Researcher: The target is a DUF6586 family protein from Simiduia: MSHCQNVVNQQLAWCSTLLERFAAESAPWLKEALLQSLTWHLQIAYSAFLQELAESQRLSCERSSSIMTVISAIPSGRGCPAEFDELKSLELGESWLSVLLARATNPAAVTINPSAQQPCNVIAVSTTGSWSLAEAQQALLALTQLIERNRALGQEC

The starting minibinder is: SKTAFERYLEKHPNAEEFLEKLAKVLNEIAKEQGSEEIKESWRSQIINRAKSFGIKDPEEFLERVLR

Predicted structure:
Amino acid sequence: MSHCQNVVNQQLAWCSTLLERFAAESAPWLKEALLQSLTWHLQIAYSAFLQELAESQRLSCERSSSIMTVISAIPSGRGCPAEFDELKSLELGESWLSVLLARATNPAAVTINPSAQQPCNVIAVSTTGSWSLAEAQQALLALTQLIERNRALGQEC
Amino acid sequence: SKTAFERYLEKHPNAEEFLEKLAKVLNEIAKEQGSEEIKESWRSQIINRAKSFGIKDPEEFLERVLR
């Protein structure tokens, strides 16, 4: 298992642990803090997965928060893998991924690092609803399934 | 403008106590996993939140809380 794969797996396992602690916690303010931590780590897991994809396609790019950075690193004349197009559609459309990436964990913390506060492909959206346990579980499951699906396609080669 | 998270914290004025409790919970969970990358990940989150709450030396705050 590659280093990038190990990092992704560790972040997903950590997200699962945070979700279990959230479900067991009764203090509303700590539940909200754990949910924000989960969102942060899901975003880190996705960023690490983008690096895993770049490496699997032998692309050289910096750590990023968006598939568009990886796509822009594709050499002229080489086609865009279908997996990258799927992620592009998820990031730009109305999906679990676009919602995850748009969730501000703390706008004041985001203002400390402007480039990290506004992922280049994510439109700032006012989110009025709280991130429920069911929504967090769905995001973790969807991200896990996305990663597993893409890894399985690589094994078919 | 204020986020839903900022509005929540206005009802709970003890931001340092809030972060202390969160950091202790994350540290306890992290003892079971032990990963250095995991520790760096959640510590960065706490430090960023401490900065947003106006804590002057967030890294020193975190080390003191986890002592």

Modeller: The structures and effects on binding that follow are computed, so they are informed guesses rather than measurements.

Researcher: Would the E37R variant outcompete the starting binder for the target?

Modeller: Plausibly not; they are predicted to be evenly matched. Glu37, in the binder's third helix, only grazes the target's Val7 and Gln10, whereas arginine lies against Gln10. But the binder moves, and its Gln33 trades a hydrogen bond to the target's Thr17 for simple contact. The starting design remains the running best.

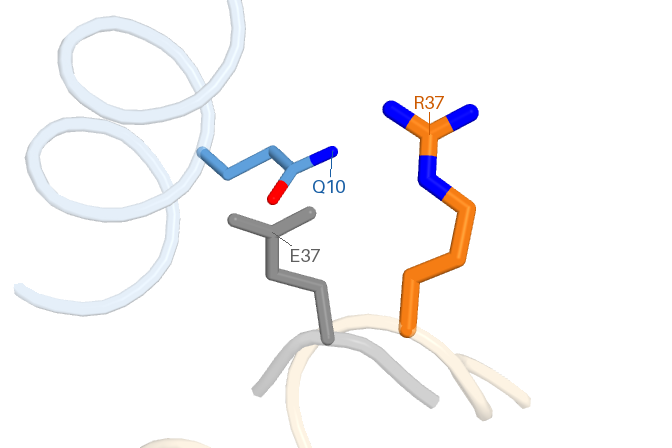
E37R near the target's Gln10, with the old binder overlaid on the new pose, the old side chain gray, the new one orange and target residues blue. Each close-up shows one of several predicted models, with close polar atoms joined by dashes; the text counts only contacts that most of the models share.

Researcher: Does the I29L variant lose affinity for the target?

Modeller: No, it gains predicted affinity. Ile29, in the binder's second helix, rests against the target's Trp14 and Arg21. Leucine keeps both and also reaches Thr17. It is the same size but branches farther from the backbone, which probably fits this patch better. I29L joins the running best.

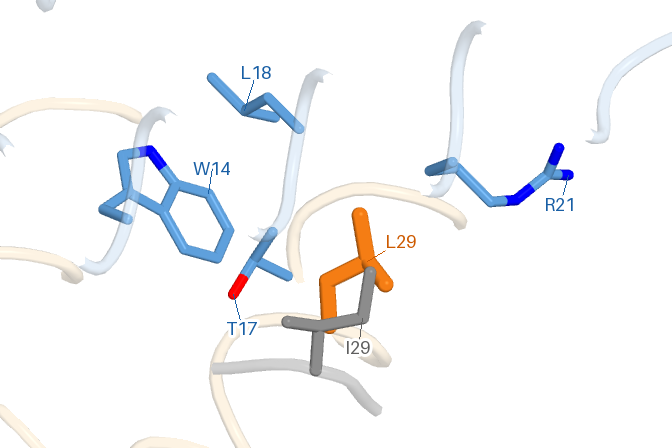
I29L with the target's Trp14, Thr17, Leu18 and Arg21.

Researcher: Is L22A an improvement over the running best?

Modeller: No, it's predicted to be a large step backward. The binder's Leu22, in the second helix, covers the target's Ala33, while alanine meets Trp29 instead. The binder repositions: its Leu26 finds the target's Ser37, but its Val25 leaves Arg21 and its Trp42 leaves Trp14. Leucine's bulk apparently helps seat the whole binder.

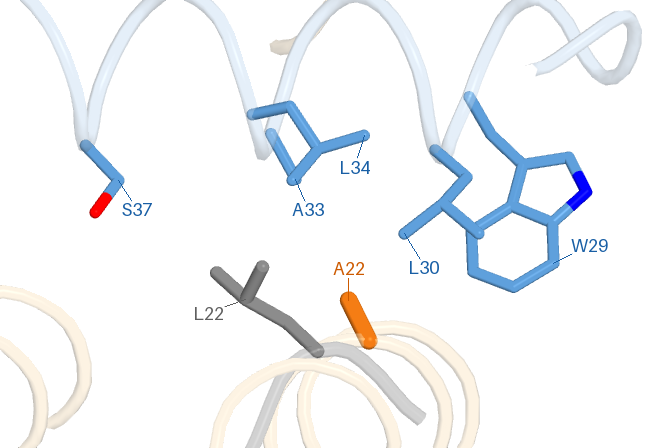
L22A with the target's Trp29, Leu30, Ala33, Leu34 and Ser37.

Researcher: Would T3S with Q33E outcompete the running best?

Modeller: Plausibly not; the predictions put them level. The binder's position 3, in the opening loop, has no lasting contact with either side chain. In the second helix, Glu33 leans on the target's Trp14 instead of making glutamine's hydrogen bond to Thr17, and the binder's Asn48 gains contact with the target's Trp40. Neither substitution is kept.

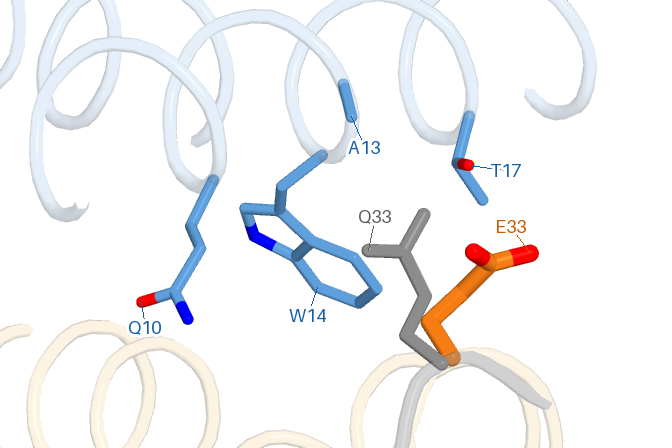
Q33E with the target's Gln10, Ala13, Trp14 and Thr17.

Researcher: Does combining F18M and R49N cost affinity?

Modeller: No, modelled affinity rises. In the binder's second helix, Phe18 touches the target's Trp29 and Ala33, and methionine keeps only Trp29. In the third, Asn49 preserves arginine's hydrogen bond to the target's Gln36. The binder settles differently, bringing its Phe5 against the target's Trp29 and Ala33 and letting its Ser41 hydrogen-bond to His41. That new seating may explain the gain, though neither substitution can take the credit alone. Both are carried forward.

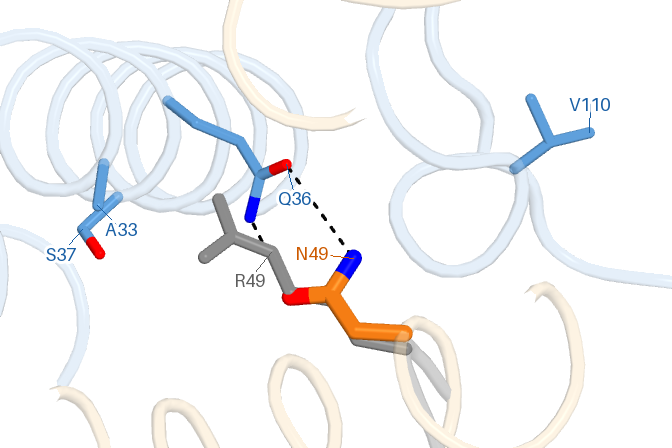
R49N with the target's Ala33, Gln36, Ser37 and Val110.

Researcher: Is Q33E by itself an improvement?

Modeller: No, it's predicted to be on par. Glutamine and glutamate at this binder position both touch the target's Trp14 and hydrogen-bond to Thr17. Either can accept a bond from a hydroxyl, and the added charge seems to matter little. The running best stands.

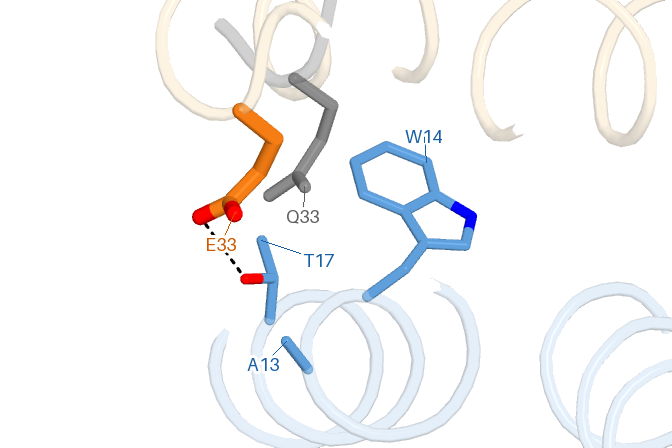
Q33E with the target's Ala13, Trp14 and Thr17.

Researcher: Would a variant with F5W, L29I and A30R outcompete the running best?

Modeller: No, it would plausibly lose by a wide margin. The prediction cannot place this binder reliably, so its new contacts are unknown. In the running best, first-helix Phe5 lies against the target's Trp29, Glu32 and Ala33, while Leu29 and Ala30 both meet the target's Trp14. Larger side chains at 5 and 30 might crowd the interface, and L29I undoes an earlier gain, but their shares cannot be separated.

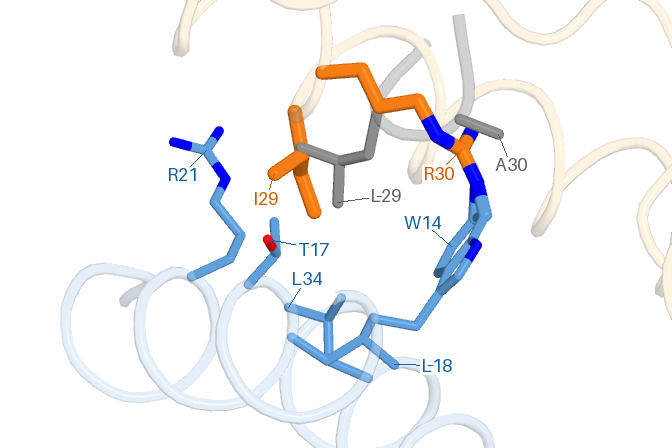
L29I and A30R with the target's Trp14, Thr17, Leu18, Arg21 and Leu34.

Researcher: Do K2L, A4P and Q33E together lose affinity?

Modeller: No, they gain it in the prediction. The binder's position 2 stays free of persistent contacts. Pro4 touches the target's Glu32 as alanine does, and Glu33 keeps the bond to the target's Thr17 while giving up Trp14. The binder's Tyr8 gains contact with the target's Pro28. Proline can suit the start of a helix, as here, but the contacts do not reveal which substitution matters. All three enter the running best.

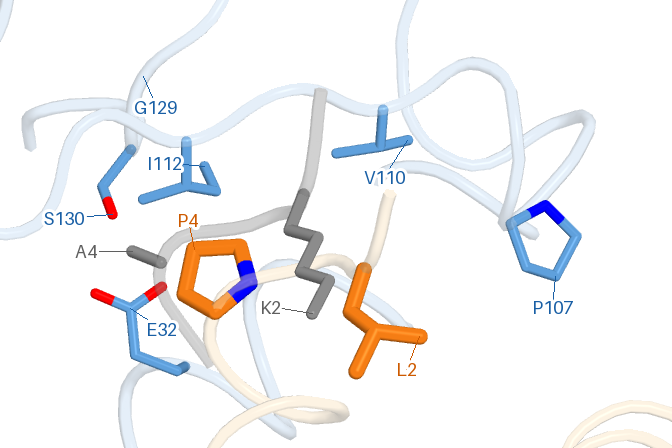
A4P and K2L with the target's Glu32, Pro107, Val110, Ile112, Gly129 and Ser130.

Researcher: Is the variant with T3L, Y8V and A30W an improvement?

Modeller: No, it's a predicted step backward. The binder's Thr3 now hydrogen-bonds to the target's Gln36, which a leucine side chain cannot do; Leu3 just brushes Pro107. The binder's Tyr8 spans the target's Pro28, Trp29 and Glu32, while valine reaches only Glu32. Its Trp30 meets the target's Trp14, as alanine already does. The binder's Pro4 and Phe5 also lose the target's Glu32, and Phe5 leaves Trp29 while gaining Gln36. A looser first helix is a likely cause.

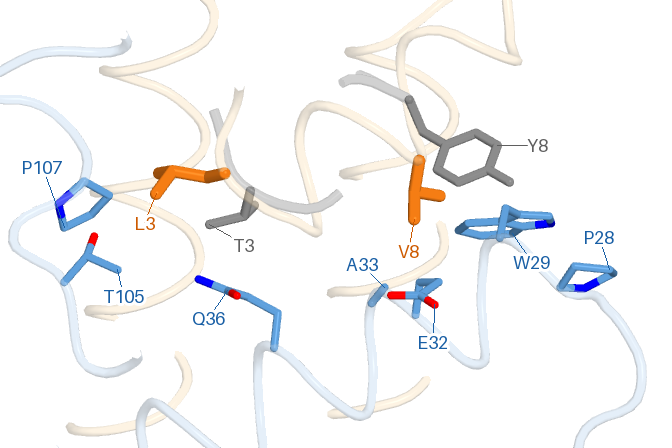
Y8V and T3L with the target's Pro28, Trp29, Glu32, Ala33, Gln36, Thr105 and Pro107.

Researcher: Would F5T, M18I and N49Y together outcompete the running best?

Modeller: No, plausibly they would lose. The binder's Thr5 holds none of phenylalanine's contacts, Ile18 keeps methionine's contact with the target's Trp29, and Tyr49 lies against Trp40 instead of bonding to Gln36. As the binder moves, its Leu26 reaches the target's Trp14, but its Thr3, Pro4 and Tyr8 lose Gln36, Glu32 and Pro28 respectively. The missing ring and the missing bonds could both contribute.

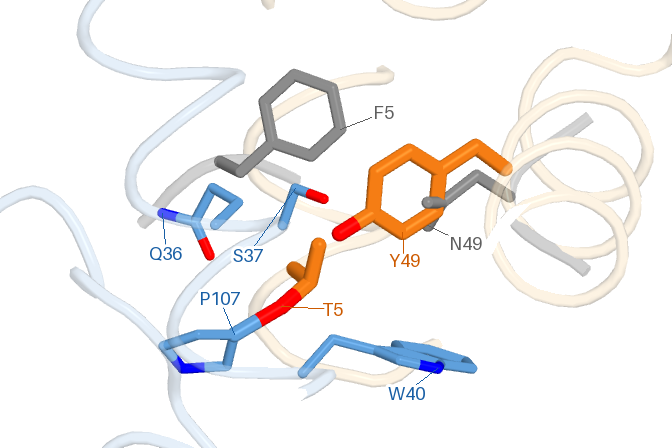
F5T and N49Y with the target's Gln36, Ser37, Trp40 and Pro107, the old binder overlaid on the new pose.

Researcher: Does Q45A lose affinity?

Modeller: Yes, a great deal of predicted affinity is lost, and no dependable binding arrangement emerges. Gln45, in the binder's third helix, hydrogen-bonds to the target's Ser37 and rests against both Ser37 and Trp40. Alanine has neither the reach nor the polar tip, so this single substitution suggests that Gln45 is an anchor.

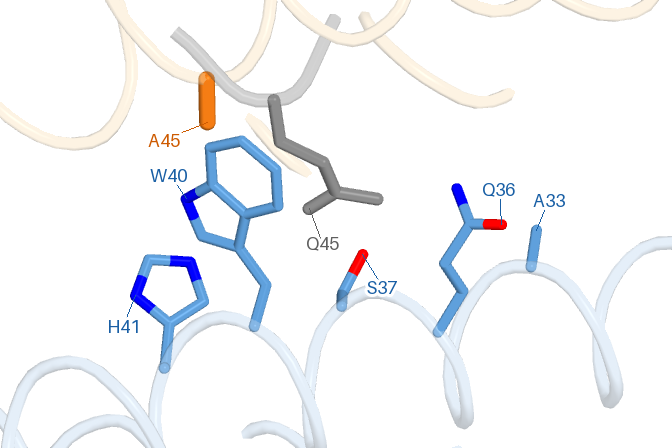
Q45A with the target's Ala33, Gln36, Ser37, Trp40 and His41, the variant overlaid on the earlier design's pose.

Researcher: Are E6Q, E33K and K39L an improvement as a set?

Modeller: No, the prediction makes them a step backward. The binder's position 6 only skims the target, and position 39 makes no sustained contact before or after. Lys33 loses glutamate's bond to the target's Thr17. The binder's Thr3 gains packing against the target's Gln36, but its Glu37 and Asn49 lose their bonds to Gln11 and Gln36, and its Asn48 leaves Trp40. These scattered losses may add up, with no single substitution clearly responsible.

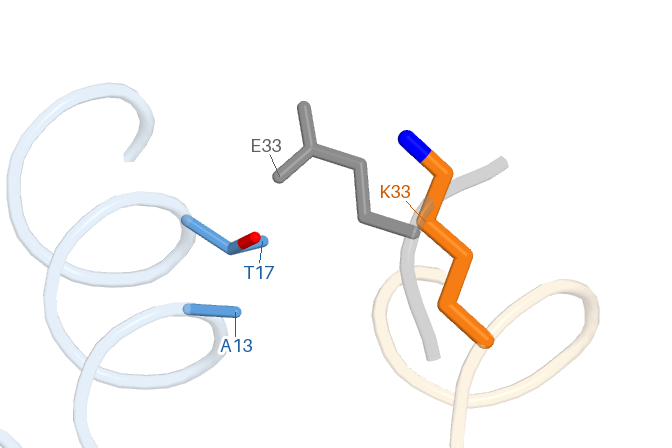
E33K with the target's Ala13 and Thr17.

Researcher: Would S44E outcompete the running best?

Modeller: Plausibly not; they look evenly matched in the prediction. Serine and glutamate at this spot in the binder's third helix both only graze the target's Trp40, so the extra length and charge probably have little to act on. Ser44 stays.

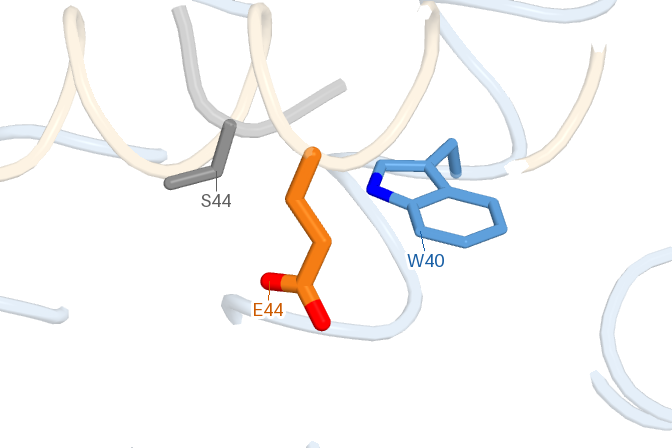
S44E with the target's Trp40.

Researcher: Does the variant with M18I, I38S and S41A lose affinity?

Modeller: Yes, modelled affinity falls sharply, and the binder has no trustworthy placement. In the running best, Met18 touches the target's Trp29, Ile38 nestles among the target's Gln10, Gln11 and Trp14, and Ser41 hydrogen-bonds to Gln11 and His41, with a backbone bond to Trp40. Removing hydrophobic bulk and a hydroxyl from adjacent turns of the third helix could explain the drop, although none of the substitutions is isolated.

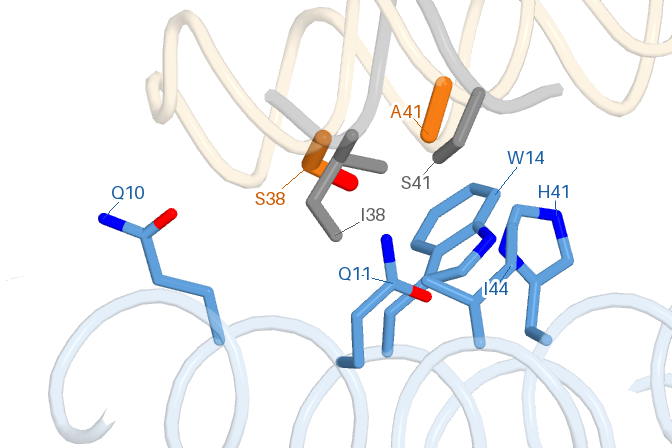
S41A and I38S with the target's Gln10, Gln11, Trp14, His41 and Ile44, the variant overlaid on the earlier design's pose.

Researcher: Is L29I with Q45E an improvement?

Modeller: No, it's predicted to be far worse, which the local contacts do not explain. The binder's Ile29 keeps leucine's partners, and Glu45 keeps glutamine's while adding a bond to the target's His41. Elsewhere, the binder's Phe5 gains the target's Gln36, but its Glu37 loses the bond to Gln11 and its Ser41 the backbone bond to Trp40. Partly burying a charge at 45 might be costly, but L29I also reverses a favorable substitution.

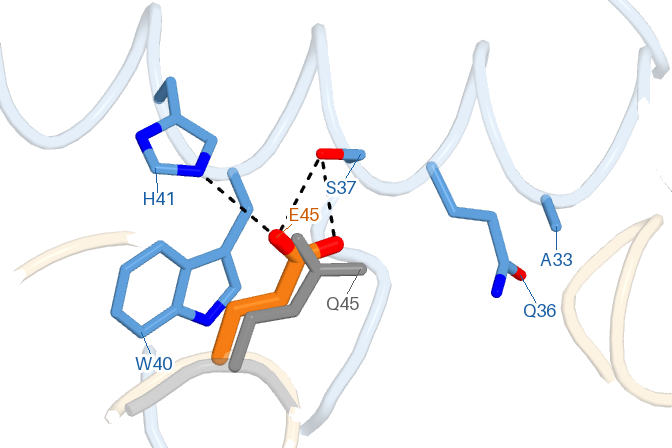
Q45E with the target's Ala33, Gln36, Ser37, Trp40 and His41.

Researcher: Would P4N outcompete the running best?

Modeller: Plausibly not; the two are predicted to tie. The binder's Asn4 touches the target's Glu32 just as proline does, and its Phe5 adds contact with the target's Gln36. Proline's rigidity therefore seems dispensable, though Pro4 stays in the running best.

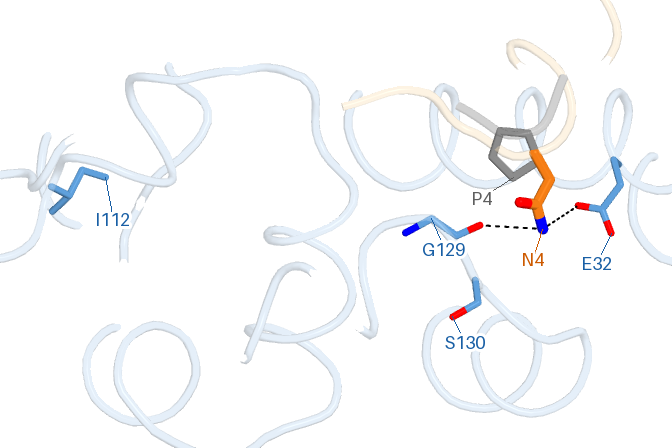
P4N with the target's Glu32, Ile112, Gly129 and Ser130.

Researcher: Does N49S lose affinity?

Modeller: Yes, and the predicted loss is large. The binder's Asn49 hydrogen-bonds to the target's Gln36, while serine, though polar, seems too short to reach. The binder's Thr3 loses its own bond to Gln36, and its Phe5 and Tyr8 lose the target's Glu32 and Pro28. Position 49 may thus help hold the binder's first helix in place too.

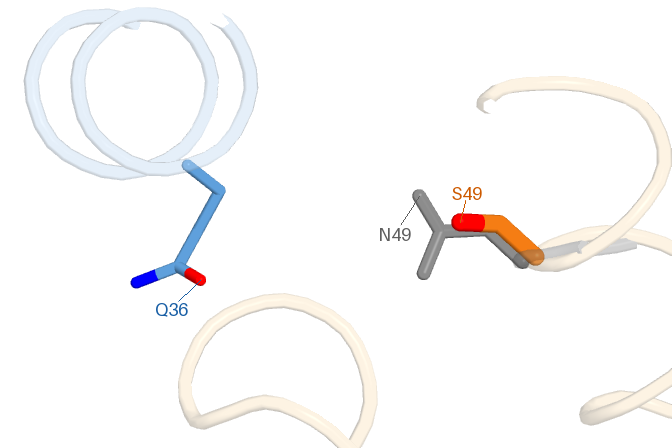
N49S with the target's Gln36.

Researcher: Is F5L with E37M an improvement?

Modeller: No, it's a step backward in the prediction. The binder's Leu5 fails to hold the target's Trp29, Glu32 and Ala33 as phenylalanine does. Met37 lies along the target's Val7, Gln10 and Gln11 but cannot make glutamate's bond to Gln11. The binder shifts, its Gln45 gaining a bond to the target's His41 while its Thr3 and Ser41 lose bonds to Gln36 and Trp40 and its Pro4 leaves Glu32. Either substitution could be responsible.

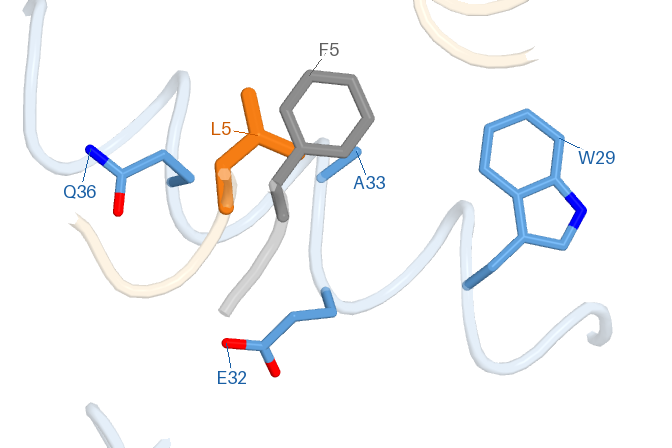
F5L with the target's Trp29, Glu32, Ala33 and Gln36.

Researcher: Which design comes out best overall?

Modeller: The one carrying K2L, A4P, F18M, I29L, Q33E and R49N, which is predicted to bind far better than the start, with a confidently modelled interface: SLTPFERYLEKHPNAEEMLEKLAKVLNELAKEEGSEEIKESWRSQIINNAKSFGIKDPEEFLERVLR

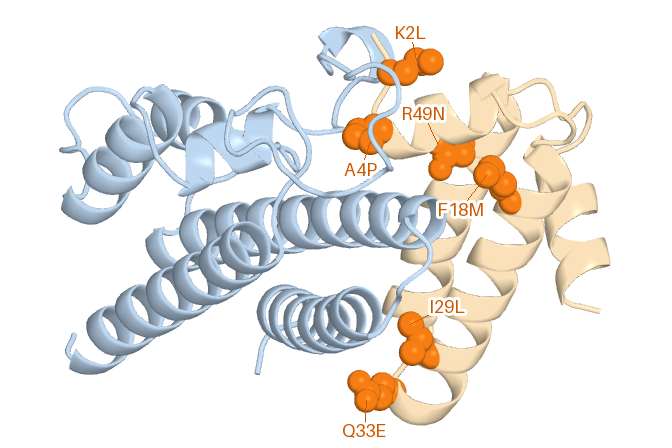
The whole final complex, with the target pale blue, the binder pale orange and side chains that differ from the start as orange spheres.

Researcher: What does this target want from a binder?

Modeller: The predictions favor hydrophobic cover for its helical face, backed by well-placed hydrogen bonds. Single substitutions give the clearest evidence. The binder needs leucine's bulk at 22 over the target's Ala33, and does better with leucine than isoleucine at 29, against Trp14, Thr17 and Arg21. It also needs polar side chains with enough reach: glutamine at 45 for the target's Ser37 and Trp40, and asparagine at 49 for Gln36, which arginine also reaches.

Combined substitutions suggest, less firmly, keeping the binder's aromatic Phe5 and Tyr8 by the target's Trp29, its Ile38 by Trp14, and its Ser41 bonded to Gln11 and His41. Binder position 33 accepts glutamine or glutamate for the target's Thr17, and positions 4 and 44 tolerate the alternatives tried.

The predictions argue most clearly against shortening the binder's side chains at 22, 45 and 49, and they advise caution with a negative charge at 45 or with extra contacts that come at the expense of existing hydrogen bonds.